# Shaping a minibinder against a Sphingobacterium YybH family protein

The starting design is a helical minibinder of 68 residues. Its third helix lies against a phenylalanine-rich patch on the target, a YybH family protein from Sphingobacterium, while acidic side chains on its first two helices meet basic ones nearby. All structures and effects on binding here are computed from a model of the interface, and none is measured.

Target sequence: MGNLAEKEITSILQEYANSINTARTDMISSFYTEDGLFMPEGFKTLAKAQLLFKRSGNFFERKEFNITYAIENISIDTDYAFVAAAASTSTKDVVSDIVSEKKSQDFFVFRKEAGQWKIFRYMFNNLSTIAS

Starting binder: EKTPEELVEELEEEISEDELEDLIEEELKKRYGESYNFGSILIAMADEELYKKILEEVKKEVERRRKQ

Predicted starting complex, target first:
Amino acid sequence: MGNLAEKEITSILQEYANSINTARTDMISSFYTEDGLFMPEGFKTLAKAQLLFKRSGNFFERKEFNITYAIENISIDTDYAFVAAAASTSTKDVVSDIVSEKKSQDFFVFRKEAGQWKIFRYMFNNLSTIAS
Amino acid sequence: EKTPEELVEELEEEISEDELEDLIEEELKKRYGESYNFGSILIAMADEELYKKILEEVKKEVERRRKQ
Repeated sequence: MGNLAEKEITSILQEYANSINTARTDMISSFYTEDGLFMPEGFKTLAKAQLLFKRSGNFFERKEFNITYAIENISIDTDYAFVAAAASTSTKDVVSDIVSEKKSQDFFVFRKEAGQWKIFRYMFNNLSTIAS
Repeated sequence: EKTPEELVEELEEEISEDELEDLIEEELKKRYGESYNFGSILIAMADEELYKKILEEVKKEVERRRKQ
């Protein structure tokens, strides 16, 4: 019961990261509930409808963007799941070819929508650069 | 009163799509410093007011480089 949902949520988070890492930015919104929100530190909160980007996949590919989530905690309650994770990101600078790394604390609320776990709320903060 | 799409069309007459994306990123890095991350360009493009401001600055930079 809780173990199955935990595996499903872990798999969805991995698929979310993989979509970004393969520059499938057209798939990002599909991970969200219809009323889902992405709340990035320092920027305006974005609704699901605003996550439909056509131009950005090439940019992510050229920058060699990569994100990895290390799940620190999962709490599941019936139709909601709460995931705390540490994110590690890297990009390649287009001009210098130097790789830059960053870390953040990420928090997800998942909710079932039509029988499928989806992101209801996603926020992160404490974004910091790792000295390379 | 130009839309972000109109500004992009004008810019892409003078620079490639890759160059435009790089200039947008440079402007975002100036504005957000350590808060800049992979999602910043997507976020900016979704916030029309911010996006227009970014594109106006990029346009100024393109004009400045052309005069050099």

Target residues are always labelled as such, and all others are the binder's. Each mutant is made from, and compared with, the best design so far, called the incumbent.

## Helix 3 and its flanks

Mutant 1 is Y32->M + F38->W + I43->M + A46->M. Y32 touches target F43, and F38 sits among target I20, F60, F65 and I67. I43 meets target F38, P40, F43 and L46, and A46 meets target L46 and F53. Is this predicted to improve on the incumbent?

Result: No, it is a predicted step backward. The model cannot place the binder reliably. Larger side chains at 38 and 46 may crowd the interface, but no replacement can be singled out.

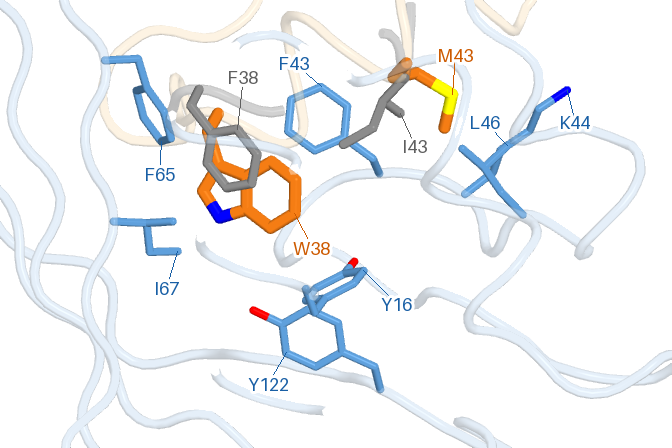
F38->W and I43->M near target F43, L46, F65 and I67, with old side chains gray, new ones orange and target residues blue. Dashes in these pictures mark polar contacts in a single prediction; a bond that most other predictions lack is treated as absent in the text.

Mutant 2 is E12->N + E25->R + Y32->G + E34->H. E12 forms a salt bridge with target R55, and E25 pairs with target K63 while touching target F59. Y32 rests on target F43, and E34 hydrogen-bonds to target K102 and T129. Keep or toss?

Result: Toss, as predicted binding worsens. Again no dependable pose emerges. Removing acids that face basic residues, and reversing one charge, plausibly contributes, though the loss belongs to the whole set.

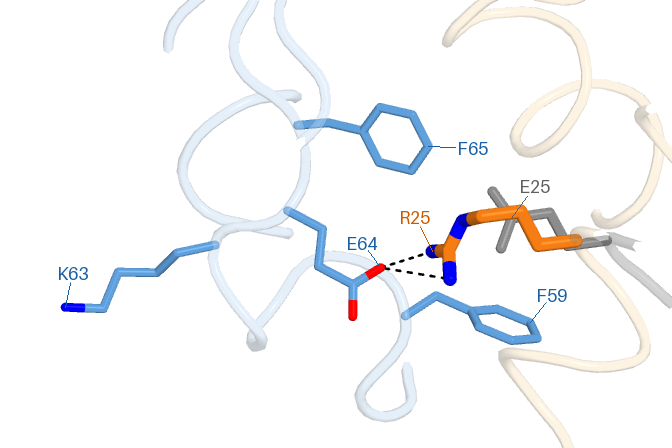
E25->R beside target F59, K63, E64 and F65.

## Helix 3 along the phenylalanine patch

Mutant 3 is F38->H alone, changing the ring that lies among target I20, F60, F65 and I67. What happens to affinity?

Result: Predicted affinity increases, and H38 is carried forward. It hydrogen-bonds to the backbone of target F59 and contacts target K63, F65 and T91, while S35 gains a hydrogen bond to target E41. A smaller, polar side chain seems able to use partners here that phenylalanine cannot.

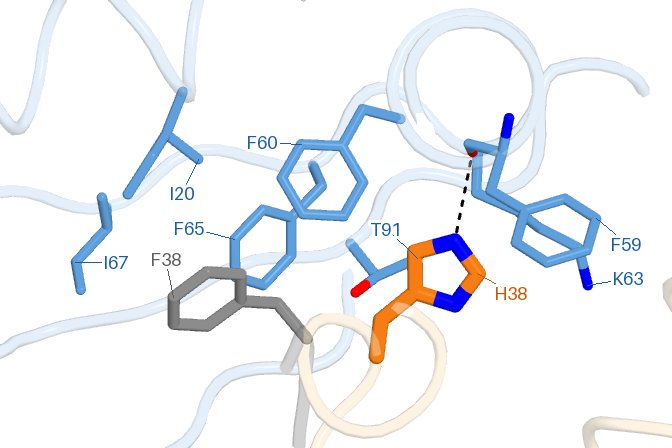
F38->H among target F59, F60, K63, F65 and T91.

Mutant 4 is M45->E. The methionine leans on target R55. Does the replacement improve, impair or maintain binding?

Result: It likely improves binding in the model, and E45 joins the incumbent. The glutamate lies against target F53 and R55, hydrogen-bonding to the backbone of target K54, R55 and S56 and to that serine's side chain. A carboxylate is well suited to accepting bonds from a run of backbone NH groups, which probably outweighs the hydrogen bonds E34 loses.

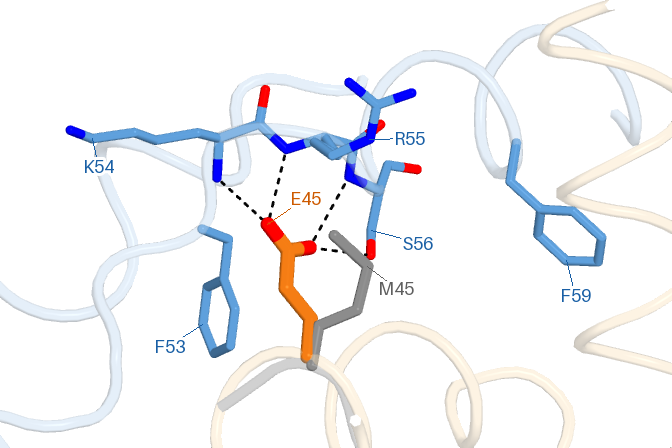
M45->E beside target F53, K54, R55 and S56.

Mutant 5 is L42->V. In the incumbent, the leucine reaches target T25, I28, F53, S56 and F60. What follows for target engagement?

Result: Engagement is predicted to weaken, so L42 stays. Valine keeps target F53, S56 and F60 but falls short of target T25 and I28. It is probably too short to fill this largely hydrophobic pocket.

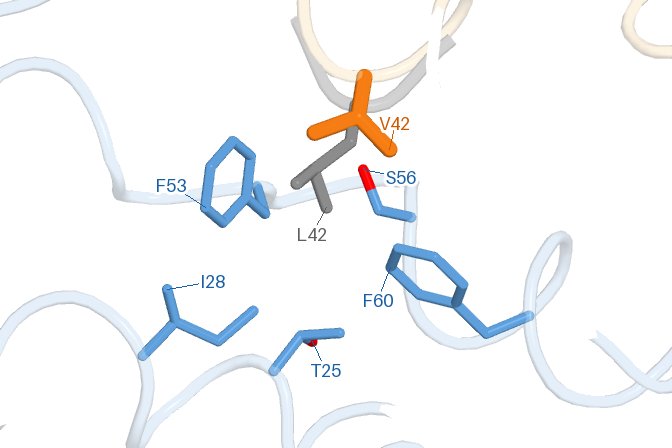
L42->V among target T25, I28, F53, S56 and F60.

## The acidic face of helix 2

Mutant 6 is D22->E. The aspartate forms salt bridges with target R62 and K63. Is the longer acid predicted to be an improvement?

Result: No, predicted binding falls, and D22 remains. Glutamate keeps both salt bridges, but D18 loses its backbone hydrogen bond to target R62, and E21 and A46 lose contacts too. The extra length may nudge the helix, although the local contacts explain little.

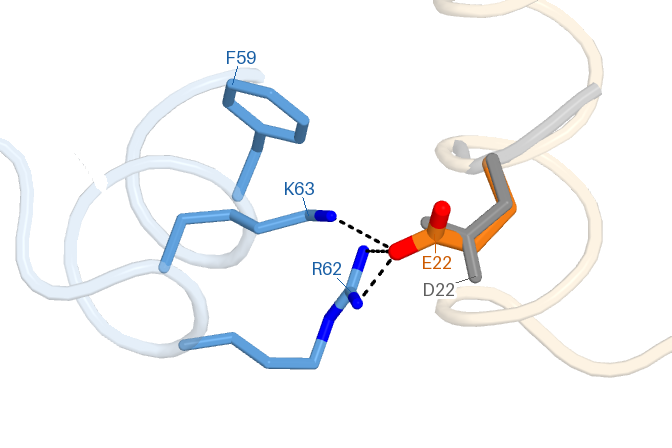
D22->E near target F59, R62 and K63.

Mutant 7 is E21->G. The glutamate touches and hydrogen-bonds to target N58 and F59, and pairs with target R62. Keep or toss?

Result: Either, since predicted binding is about the same, and the incumbent retains E21. Glycine only grazes target F59, but E17 picks up a hydrogen bond to target N58. Neighboring acids may cover for the loss, so a well-connected residue need not be essential.

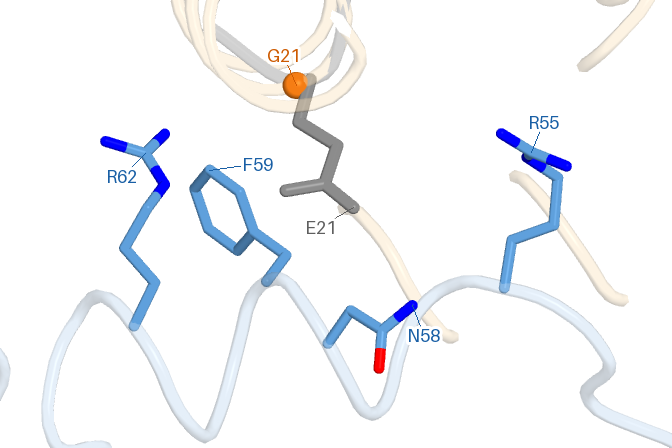
E21->G near target R55, N58, F59 and R62.

## The central positions of helix 3

Mutant 8 is H38->F + L42->P + E45->R + A46->N. H38 now lies by target F65, T91 and K102, hydrogen-bonding to target T89 and S100. L42 fills its pocket, E45 holds the backbone of target K54 to S56, and A46 touches target L46, Q50 and F53. How does affinity respond?

Result: Predicted affinity decreases sharply, and the set is dropped. F38 makes no hydrogen bonds, P42 misses target T25 and I28, R45 retains only target R55, and N46 loses target F53. Proline may also distort the helix, and any of these changes could contribute.

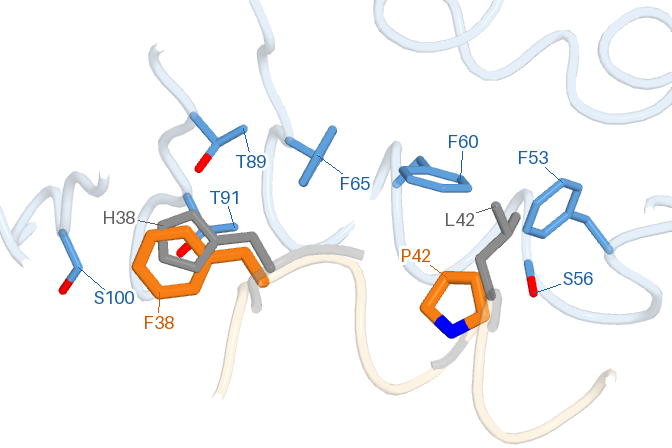
H38->F and L42->P with target F53, F60, F65, T89 and S100.

Mutant 9 is L42->R, replacing only the leucine that spans target T25, I28, F53, S56 and F60. Does it improve, impair or maintain binding?

Result: It likely impairs modelled binding severely, so leucine stays. Arginine still touches target F53 and F60 but brings its positive charge close to target R55. Repulsion and poorer filling of the pocket are the probable costs.

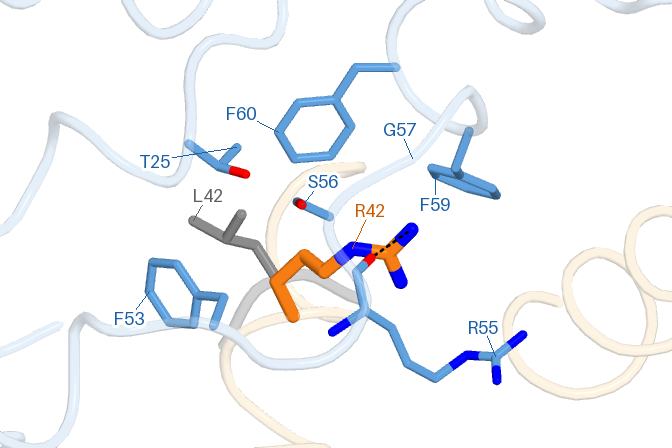
L42->R near target F53, R55, S56 and F60.

Mutant 10 is V8->I + H38->T + L42->M + A44->V. V8 touches target R55, H38 hydrogen-bonds to target T89 and S100, L42 occupies its pocket, and A44 has no lasting contact. What is the consequence for engagement?

Result: Engagement is probably weaker, by the prediction, and the incumbent stands. I8 keeps target R55, while T38 hydrogen-bonds to target T91 and contacts target F59, F60, K63 and F65. M42 reaches only target F53 and F60, and V44 just brushes target F43. Thinner packing at 42 may matter, but the cause is not isolated.

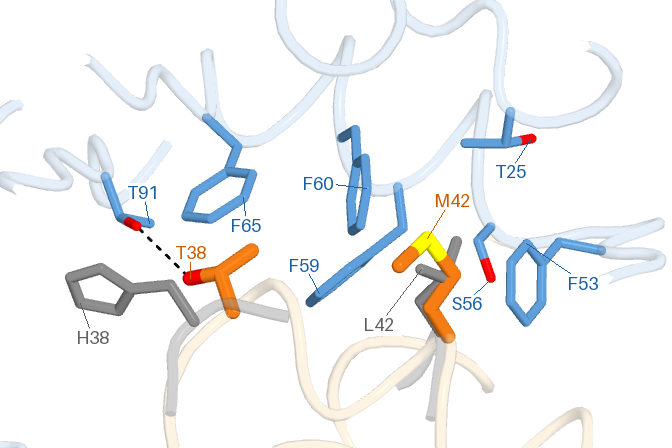
H38->T and L42->M with target F53, F59, F60, F65 and T91.

Mutant 11 is G39->F + I41->L + L42->F + E45->I. G39 skims target F60 and F65, and I41 rests on target F59 and F60. L42 reaches in to target T25 and I28, and E45 binds target K54 to S56. Is this more hydrophobic face predicted to do better?

Result: No, it is a large predicted step backward and is discarded. F39 finds target I20, F60, F65 and I67, but L41 loses target F60, F42 shifts toward target L51, and I45 hardly meets target R55. The new packing apparently cannot offset the other changes, including the lost hydrogen bonds at 45.

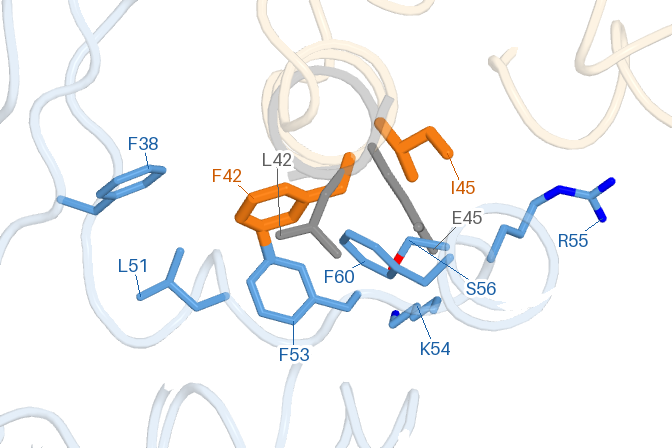
L42->F and E45->I with target L51, F53, K54, R55 and S56.

Mutant 12 is E45->Q, exchanging the acid that holds the backbone of target K54, R55 and S56 for a similarly sized amide. Keep or toss?

Result: Toss, because predicted binding worsens greatly. Glutamine manages only a hydrogen bond to target S56. With shape nearly unchanged, this suggests that the charged carboxylate itself matters, consistent with the poorer showing of methionine and of the sets containing R45 or I45.

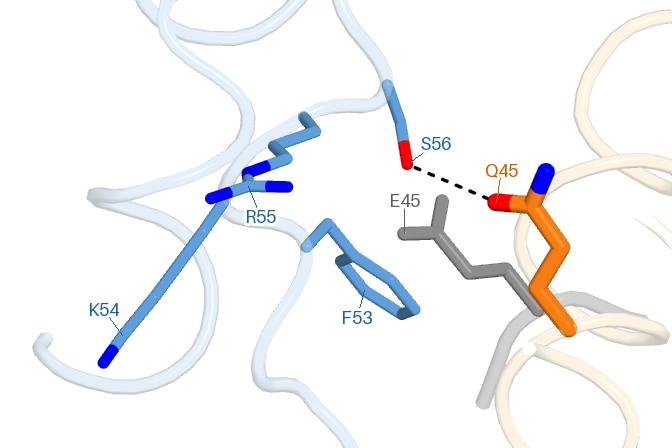
E45->Q beside target F53, K54, R55 and S56.

Mutant 13 is I41->F + L42->M. I41 contacts target F59 and F60, and L42 contacts target T25, I28, F53, S56 and F60. What is the effect on affinity?

Result: Predicted affinity increases, and both replacements are carried forward. F41 lies against target R55, S56 and F59, M42 keeps all of leucine's partners except target T25, and E45 adds contact with target K54. The ring may offer a broader surface while flexible methionine adapts beside it. M42 also appeared in the weaker mutant 10, so the credit goes to the pair.

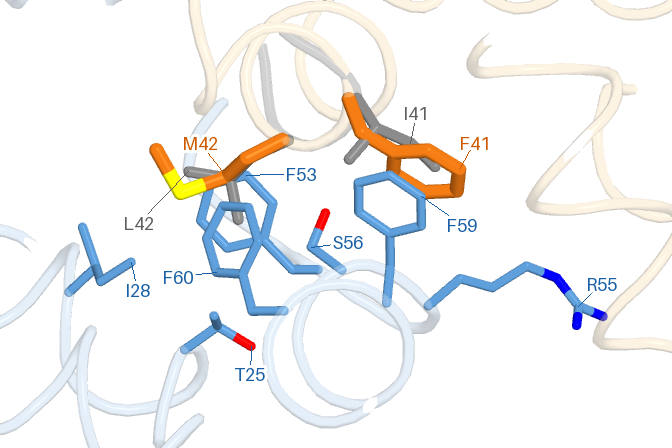
L42->M and I41->F among target I28, F53, R55, S56, F59 and F60.

## Helix 1 and other sites around the interface

Mutant 14 is V8->I + Y32->K + H38->T + Y51->W. V8 and Y51 now only graze target R55, Y32 rests on target F43, and H38 hydrogen-bonds to target T89 and S100. Does this improve, impair or maintain binding?

Result: It likely improves computed binding, and the whole set enters the incumbent. I8 settles against target R55, and K32 keeps target F43 while hydrogen-bonding to the backbone of target G42. T38 bonds to target T91 amid target F59, F60, K63 and F65, and N37 gains a bond to target T89. W51 makes no stable contact. The new polar contacts may help, but I8 and T38 also featured in mutant 10, so neither guarantees a gain.

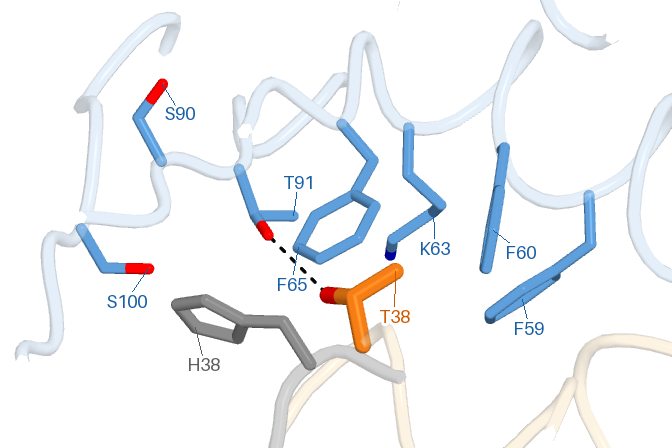
H38->T among target F59, F60, K63, F65 and T91.

Mutant 15 is E12->Y. The glutamate forms a salt bridge with target R55. What happens to engagement?

Result: Predicted engagement is much weaker, and E12 stays. Tyrosine hydrogen-bonds to target R55, and elsewhere E49 loses its salt bridge with target K44. A neutral hydroxyl is probably a poor substitute for an opposite charge.

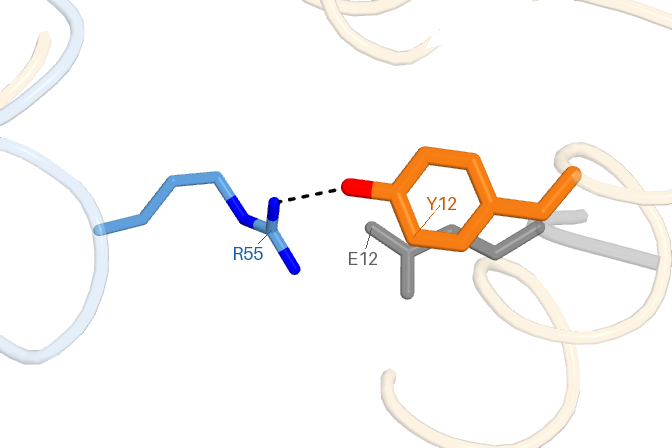
E12->Y beside target R55.

Mutant 16 is E1->G, at the binder's N-terminus, where the glutamate has no persistent target contact. Is it predicted to be an improvement?

Result: No, predicted binding drops steeply, so E1 is retained. Glycine makes no steady contact either, yet I8 loses target R55, T38 loses target K63, and E49 loses target K44. The contacts do not explain why this remote replacement has such an effect.

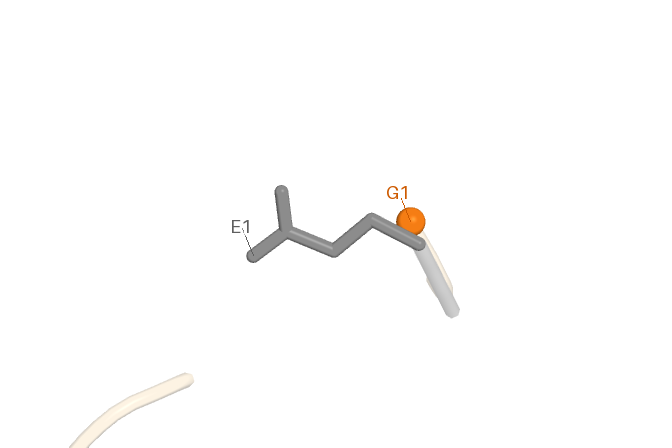
E1->G, with the old binder laid onto the new pose and no target residue close enough to draw.

## The whole interface

The best design is mutant 14, which differs from the start by V8->I + Y32->K + F38->T + I41->F + L42->M + M45->E + Y51->W. It is predicted to bind far better than the starting design, and its interface is modelled with confidence.

Final binder: EKTPEELIEELEEEISEDELEDLIEEELKKRKGESYNTGSFMIAEADEELWKKILEEVKKEVERRRKQ

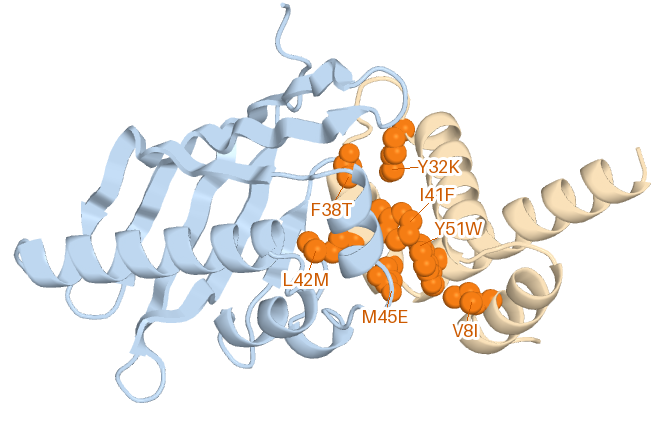
The final complex, with the target pale blue, the binder pale orange and side chains that differ from the start as orange spheres.

## What this target wants

The predictions favor an interface centered on helix 3, with glutamate at 45 to engage the backbone of target K54 to S56. Even glutamine is a poor substitute. Position 42 suits a long, nonpolar side chain against target F53 and F60, either leucine or methionine paired with F41. Position 38 favors a modest polar residue near target F65 and T91: histidine, or threonine in the company of mutant 14's other replacements. I43 covers target F38, P40 and F43, though it is never varied alone.

Around this core, the predictions favor acids facing the target's basic residues, especially E12 at target R55 and the short D22 at target R62, while E21 appears dispensable. They argue against valine or arginine at 42, against neutralizing 12 or 45, and against assuming that more hydrophobic bulk helps or that a remote residue such as E1 is free to change.